The surface that the binder covers is mostly helical, with small contributions from one strand and one loop. It belongs to the ParE toxin of a Bacteroidota ParDE toxin-antitoxin system, in which the antitoxin ParD normally keeps ParE in check. The binder is a nanobody, a single antibody domain that meets its target through three variable loops (CDR1, CDR2 and CDR3) and, here, part of its framework. Every structure and every binding effect described below was computed; nothing was measured.

Target sequence: MKSYKIKIKDEALVDILNITDWYNERVPNLGLKFQKNTRLQINTLKHNAYSFAIRYKDVRCTLVKKFPFLIHYIIDEDNKVVNVYAIIHTSRNPKIWERKTKK

Starting nanobody sequence: EVQLVESGGGLVQAGGSLRLSCAASGSISSNDVMGWYRQAPGKQRVVVASIIFEDLIYYSNSVKGRFTISRDNAKNTVYLQMNSLKPEDTAVYYCWLDDVTGGDYWGQGTQVTVSS

Folding the sequences together gives this model.
Amino acid sequence: MKSYKIKIKDEALVDILNITDWYNERVPNLGLKFQKNTRLQINTLKHNAYSFAIRYKDVRCTLVKKFPFLIHYIIDEDNKVVNVYAIIHTSRNPKIWERKTKK
Amino acid sequence: EVQLVESGGGLVQAGGSLRLSCAASGSISSNDVMGWYRQAPGKQRVVVASIIFEDLIYYSNSVKGRFTISRDNAKNTVYLQMNSLKPEDTAVYYCWLDDVTGGDYWGQGTQVTVSS
Repeated sequence: MKSYKIKIKDEALVDILNITDWYNERVPNLGLKFQKNTRLQINTLKHNAYSFAIRYKDVRCTLVKKFPFLIHYIIDEDNKVVNVYAIIHTSRNPKIWERKTKK
Repeated sequence: EVQLVESGGGLVQAGGSLRLSCAASGSISSNDVMGWYRQAPGKQRVVVASIIFEDLIYYSNSVKGRFTISRDNAKNTVYLQMNSLKPEDTAVYYCWLDDVTGGDYWGQGTQVTVSS
């Protein structure tokens, strides 16, 4: 007993595609390494979503390994779902974080 | 174990079209990424297109608007429709599957040659 379902919101999917393109334009296939590490990190949230502290409102963040991007997510305990709202570079303005996770 | 078999390659004139197929056998999860890489002579193997997170499709910039990837889950088959082909598209095309544990599976490759 341990598992949450993962739901990736459309805005976060767009983030993944944009970052993938950015990396692939600079180094062949590097964006695919980013996608893989992002997918693997998101999958860990099925079991360890509470291991990362709340950073703002109800939103928690976890780092994409080897890349400077944070996965922003909210735990829906009632439905046992982790909702991934955004993938944001670690240096971006926190105000952008709040905008991407609202409604 | 997963096995991947490509088909549909060949020789075509610039501006032409080809459709590649990749039949997968074994256990395929909806969480697995499937796609296509290509390797031109003397170059490294590079991604062309992939289907991730069920329906999210990535295309490299060099093929956007010309190539379309699709999947038939009932047949465990992924397709690459290649339109408006250019000599620069000449390569061996590899079907590829990336499972959630980080393992990679590759087909044998199918040659695509685009003559000018």

Residues are numbered sequentially along each chain as shown. The target's surface has a greasy patch, formed by I8, L13, I16, L17 and I42, and beside it a polar and charged region that includes D21, N24, E25, Q35, K36 and R39. In the starting model, the binder's CDR2 covered both: F53 lay against I8 and R39, L56 against L13 and L17, and I52 against Q35, while Y58 touched L17 and T20 and hydrogen-bonded to D21 and N24. V33 in CDR1 rested on R39. In CDR3, D98 formed salt bridges with K36 and R39, D104 formed another with K36, and the backbone of G102 hydrogen-bonded to K36. From the framework, Q44 touched P28, the backbones of R45 and V47 hydrogen-bonded to N29, the V47 side chain met L32, N61 hydrogen-bonded to E25, and K64 paired with D21.

This starting nanobody was the first reference. Each trial made one replacement in the current reference, and a variant took over that role only if it was predicted to be better.

## Trial 1: G to A at position 102

The replacement of G with A at position 102, in CDR3, was predicted to bind more weakly, so the reference stayed as it was. In the reference, the backbone of G102 hydrogen-bonded to the target's K36. With A102 the model gave no reliable placement of the complex, so the fate of that bond is unknown. Alanine adds only a methyl group, and a likely reason is that even this small side chain was unwelcome where glycine had none.

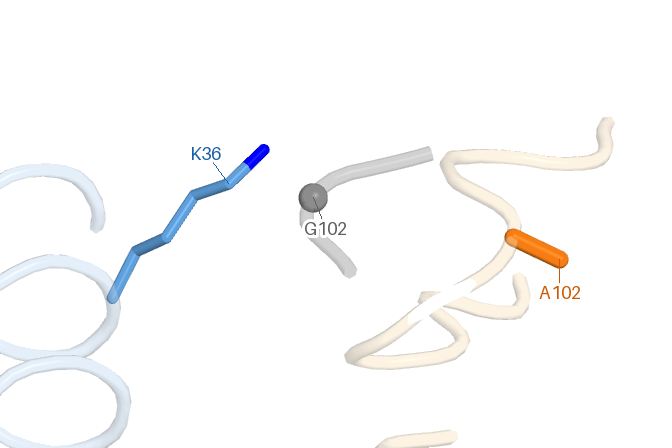
G to A at position 102, laid onto the earlier design's pose, with the old residue gray, the new one orange and the target's K36 blue. Only one of the repeated predictions is pictured each time, with dashes for its possible hydrogen bonds; a bond that most other predictions lack is treated as absent in the text.

## Trial 2: Y to G at position 58

Replacing Y with G at position 58, in CDR2, was predicted to destabilize the complex severely, and the reference was kept. Y58 had done two jobs at once: its ring lay against L17 and T20 of the target, and it hydrogen-bonded to D21 and N24. Glycine has no side chain with which to do either. The loss of both the aromatic surface and the polar group probably accounts for the result, although the variant's own pose was too uncertain to read contacts from.

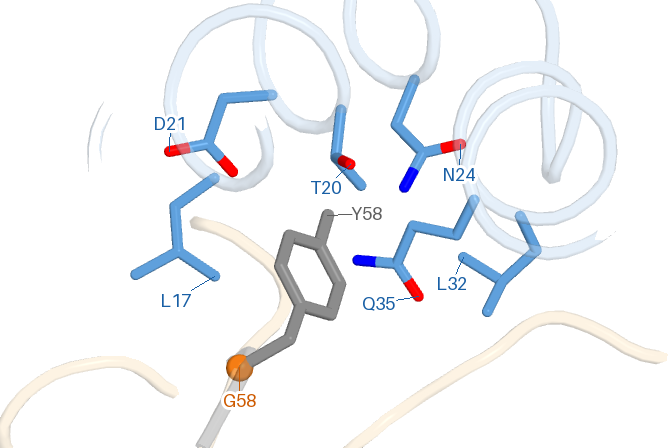
Y to G at position 58, laid onto the earlier design's pose, near the target's L17, T20, D21, N24, L32 and Q35.

## Trial 3: G to D at position 102

With D in place of G at position 102, predicted affinity decreased by a large margin, and the reference did not change. On charge alone, an aspartate near the target's positively charged K36 might have seemed promising. The prediction went the other way, and no trustworthy pose emerged to show where D102 would sit. Aspartate is larger than alanine, which also did poorly here, so the inference from size still holds: this position seems to favor the absence of a side chain.

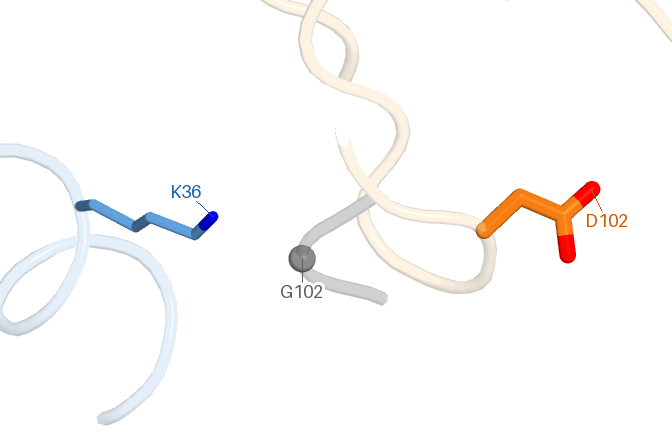
G to D at position 102, laid onto the earlier design's pose, near the target's K36.

## Trial 4: L to D at position 56

The replacement of L with D at position 56, in CDR2, was predicted to bind far worse, leaving the reference in place. L56 had sat against L13 and L17, two greasy residues on the target. Aspartate is charged and prefers water, so burying it against leucines would be expected to be costly. The model did not settle on a dependable arrangement for the variant, which fits that reading but does not prove it.

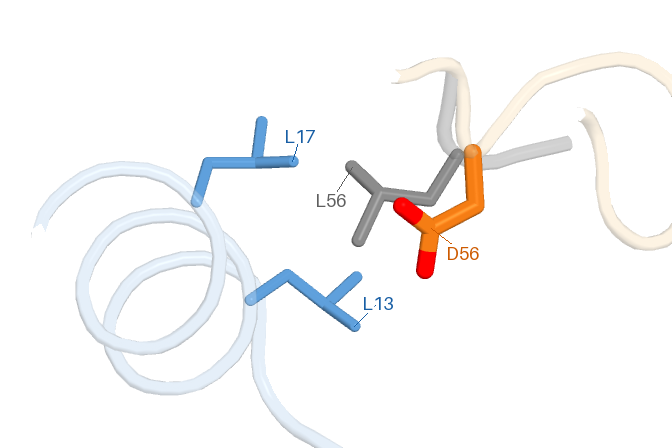
L to D at position 56, laid onto the earlier design's pose, near the target's L13 and L17.

## Trial 5: I to Y at position 52

Exchanging I for Y at position 52, in CDR2, left predicted affinity about the same, so the reference was retained. The contacts did shift. I52 had touched the target's Q35, whereas Y52 lay against R39 instead. At the same time, the neighboring F53 lost its contacts with I8 and R39, and Y58 lost its contact with L17. The larger aromatic ring may have gained a partner at its neighbors' expense, with the changes roughly cancelling.

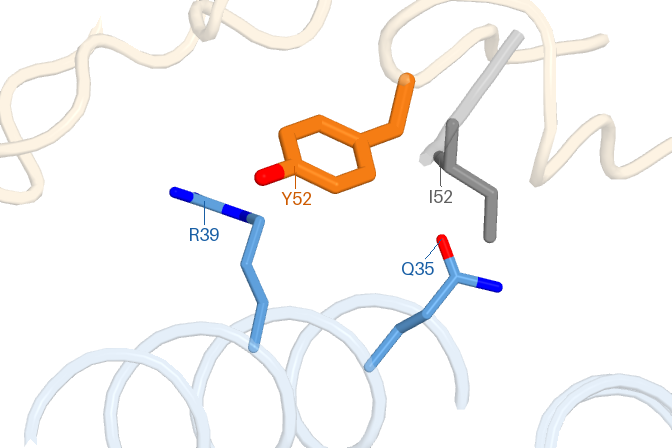
I to Y at position 52, near the target's Q35 and R39.

## Trial 6: V to P at position 33

The replacement of V with P at position 33, in CDR1, was predicted to bind better, and the variant became the new reference. Its listed contact was unchanged: V33 had rested on the target's R39, and so did P33. The contacts therefore do not explain the gain.

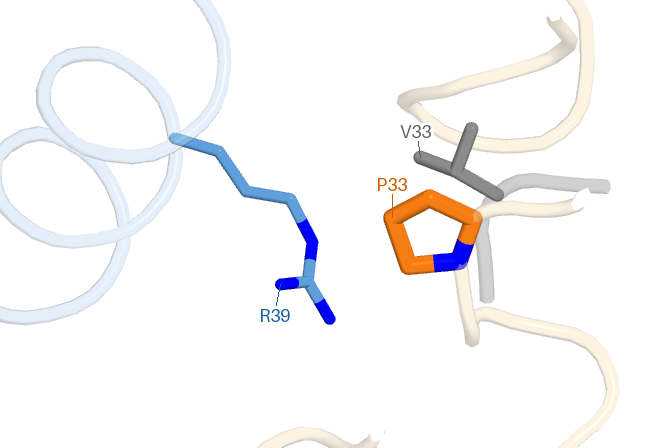
V to P at position 33, near the target's R39.

## Trial 7: I to F at position 52

Built on the reference now carrying P33, the change from I to F at position 52 was predicted to destabilize the complex, and it was not adopted. F52 kept the contact with the target's Q35 that I52 had made. Elsewhere, the binder's D32 gained a salt bridge with R39, while F53 lost its contact with I42. The extra bulk of phenylalanine may have disturbed its neighbor F53, at a cost the new salt bridge did not cover.

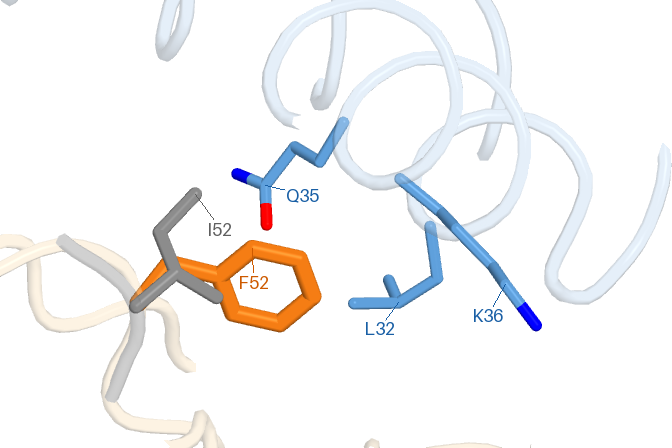
I to F at position 52, near the target's L32, Q35 and K36.

## Trial 8: L to I at position 56

Swapping L for I at position 56 was predicted to weaken binding greatly, so the reference held. In that reference, L56 touched I16 of the target as well as L13 and L17. Isoleucine is as greasy as leucine and has the same number of atoms, but it branches closer to the backbone. That suggests the pocket is sensitive to side-chain shape and not only to greasiness, though the variant's modelled pose was too doubtful to confirm it.

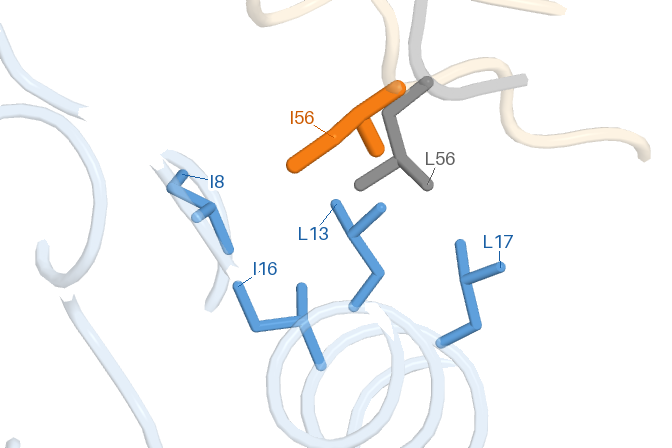
L to I at position 56, near the target's I8, L13, I16 and L17.

## Trial 9: L to M at position 56

M in place of L at position 56 was also predicted to bind much more weakly, and the reference remained. Methionine is greasy too, but its side chain is longer, unbranched and more flexible. Once again the contacts of L56 with L13, I16 and L17 could not be traced in the variant, because its placement was uncertain. The likely lesson is the same as for isoleucine: a hydrophobic character alone did not suffice.

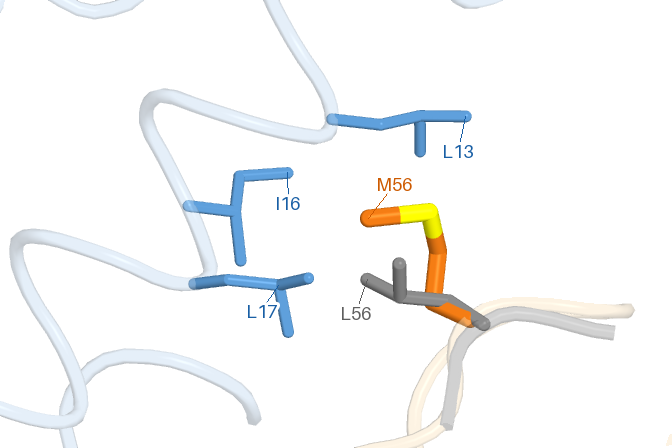
L to M at position 56, laid onto the earlier design's pose, near the target's L13, I16 and L17.

## Trial 10: V to I at position 100

For V to I at position 100, in CDR3, the predicted affinity was essentially unchanged, and the reference was not replaced. V100 sat at the margin of the interface, only grazing the target's R39 and L40. I100 grazed L40 alone. The added bulk was small and the contact slight in both cases, which probably explains why so little changed.

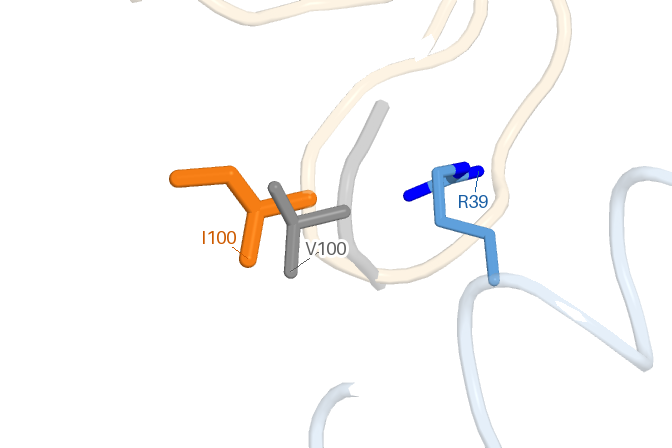
V to I at position 100, near the target's R39.

## Trial 11: F to L at position 53

The replacement of F with L at position 53, in CDR2, was predicted to bind worse, so the reference kept its phenylalanine. F53 had reached I8, R39 and I42 on the target. L53 still met I8 and R39 but no longer I42. Leucine is greasy but smaller, and it lacks the aromatic ring, so the reduced coverage is a plausible reason for the decline.

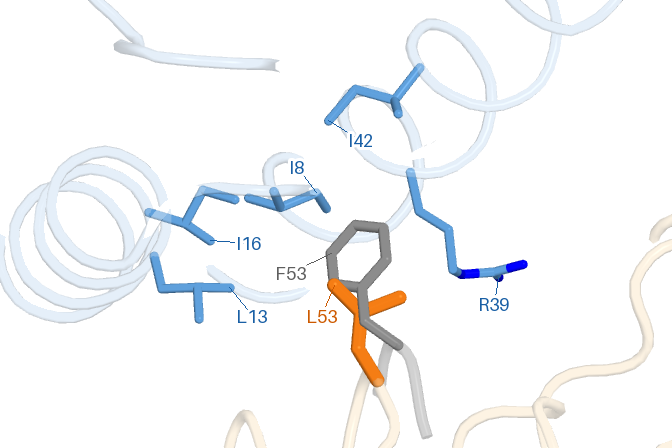
F to L at position 53, near the target's I8, L13, I16, R39 and I42.

## Trial 12: S to N at position 50

Putting N in place of S at position 50, in CDR2, was predicted to stabilize the complex by a large margin, and the variant became the reference. S50 had come only marginally close to the target's L32 and Q35, whereas N50 hydrogen-bonded to Q35. Asparagine has a longer, polar side chain, well suited to a polar partner such as glutamine, and this new bond is the likeliest source of the gain. Two other contacts also moved: N61 gained a hydrogen bond to D21, and F53 lost its touch on I42.

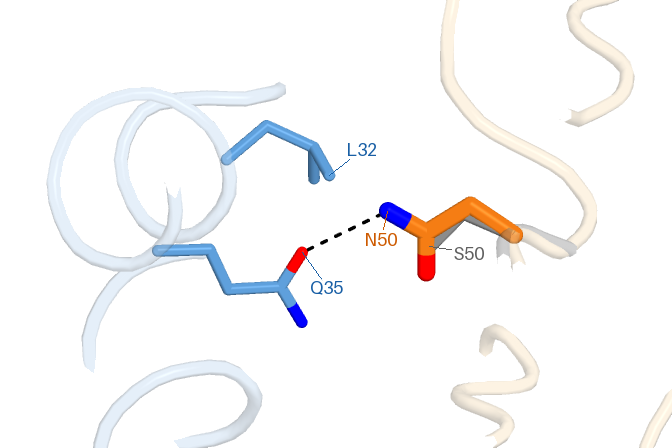
S to N at position 50, near the target's L32 and Q35.

## Trial 13: P to A at position 33

In the reference with P33 and N50, replacing P with A at position 33 was predicted to make no real difference, so proline stayed. P33 had rested on the target's R39, while the smaller A33 made only slight contact with it. I52 gained a contact with R39 in the variant, which may have made up for what alanine gave away.

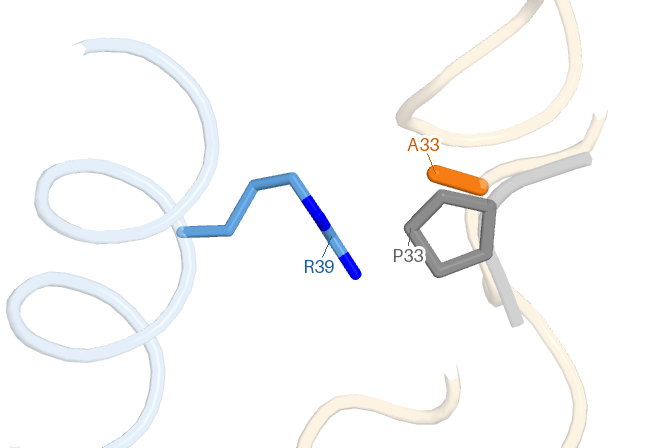
P to A at position 33, near the target's R39.

## Trial 14: I to R at position 57

With R replacing I at position 57, in CDR2, the complex was predicted to bind more tightly, and the variant became the reference. The contacts offer no explanation. Both I57 and R57 only skimmed the target's L17, and the hydrogen bond from N61 to D21 disappeared. Since the prediction improved without it, that bond was probably not essential.

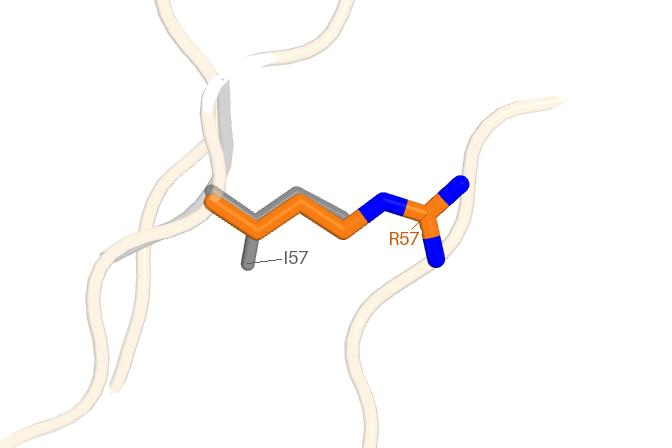
I to R at position 57, where no target residue is close enough to be drawn.

## Trial 15: P to A at position 33

The same replacement of P with A at position 33, now made beside N50 and R57, again left predicted affinity about level, and the reference was unchanged. A33 once more had only a light touch on R39. Other binder residues picked up contacts: N31 hydrogen-bonded to the target's N43, I52 met R39, and W96 met L32. These additions may have offset the smaller side chain, but they brought no predicted advantage.

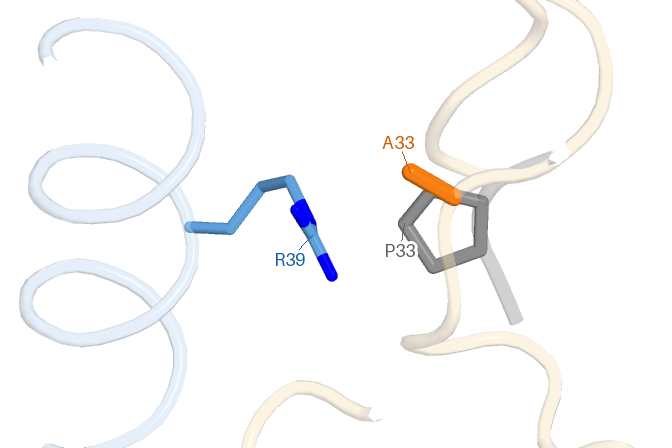
P to A at position 33 in the later reference, near the target's R39.

## Trial 16: F to Q at position 53

Replacing F with Q at position 53 was predicted to bind far more weakly, and the reference stood. F53 had covered I8, I16 and R39 of the target, but Q53 just brushed I8, and the neighboring L56 lost its contact with I16. Glutamine is polar and has no ring, so it was probably a poor match for this greasy patch.

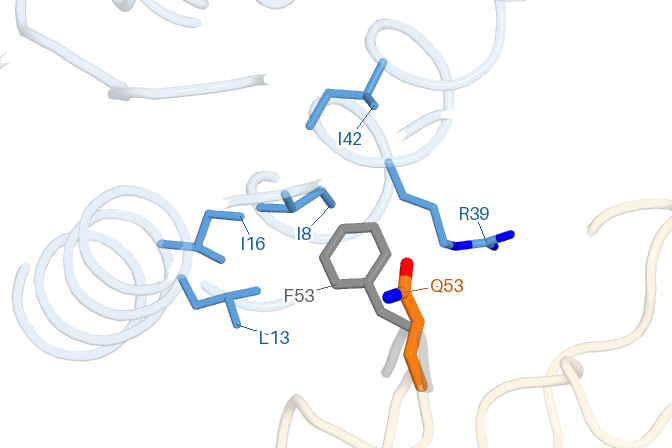
F to Q at position 53, near the target's I8, L13, I16, R39 and I42.

## The final design and what the target wants

The best design was the reference from trial 14, carrying P33, N50 and R57. Overall, it was predicted to bind far better than the starting nanobody.

Final nanobody sequence: EVQLVESGGGLVQAGGSLRLSCAASGSISSNDPMGWYRQAPGKQRVVVANIIFEDLRYYSNSVKGRFTISRDNAKNTVYLQMNSLKPEDTAVYYCWLDDVTGGDYWGQGTQVTVSS

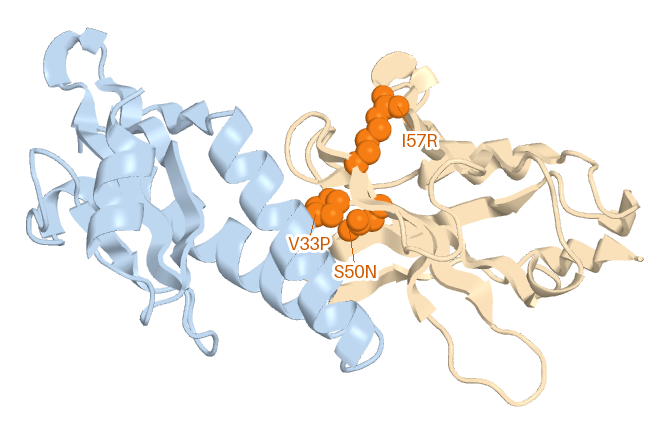
The whole final complex, with the target pale blue, the binder pale orange and the side chains that differ from the start shown as orange spheres.

The predictions favor a binder that fills the greasy patch with closely matched side chains and meets the polar surface beside it with hydrogen bonds and opposite charges. Position 56 carried much of this interface. It called for leucine facing L13, I16 and L17, and aspartate, isoleucine and methionine all fared far worse. Position 53 favored a large aromatic side chain: leucine was a plain step down and glutamine a large one. Position 58 needed more than glycine could offer, and its tyrosine supplied both ring contacts and hydrogen bonds to D21 and N24, though no other side chain was tried there.

At position 50, a polar side chain able to reach Q35 was strongly favored over serine. Position 102 favored glycine, even though its backbone bond to K36 no longer appears among the final model's contacts. Position 52 accepted isoleucine or tyrosine about equally, but phenylalanine was predicted to be worse. At position 33, proline improved on valine and alanine matched proline, for reasons the contacts do not show. Arginine at position 57 was favored, also without a visible cause, and position 100 was indifferent to the one small change tried.

D98 and K64 were never varied, but their salt bridges, with K36 and R39 and with D21, persist in the final model and make sense as pairs of opposite charge. For this target, then, the predictions advise against polar or charged side chains in the greasy patch, against assuming that one greasy residue can stand in for another, and against adding a side chain at position 102.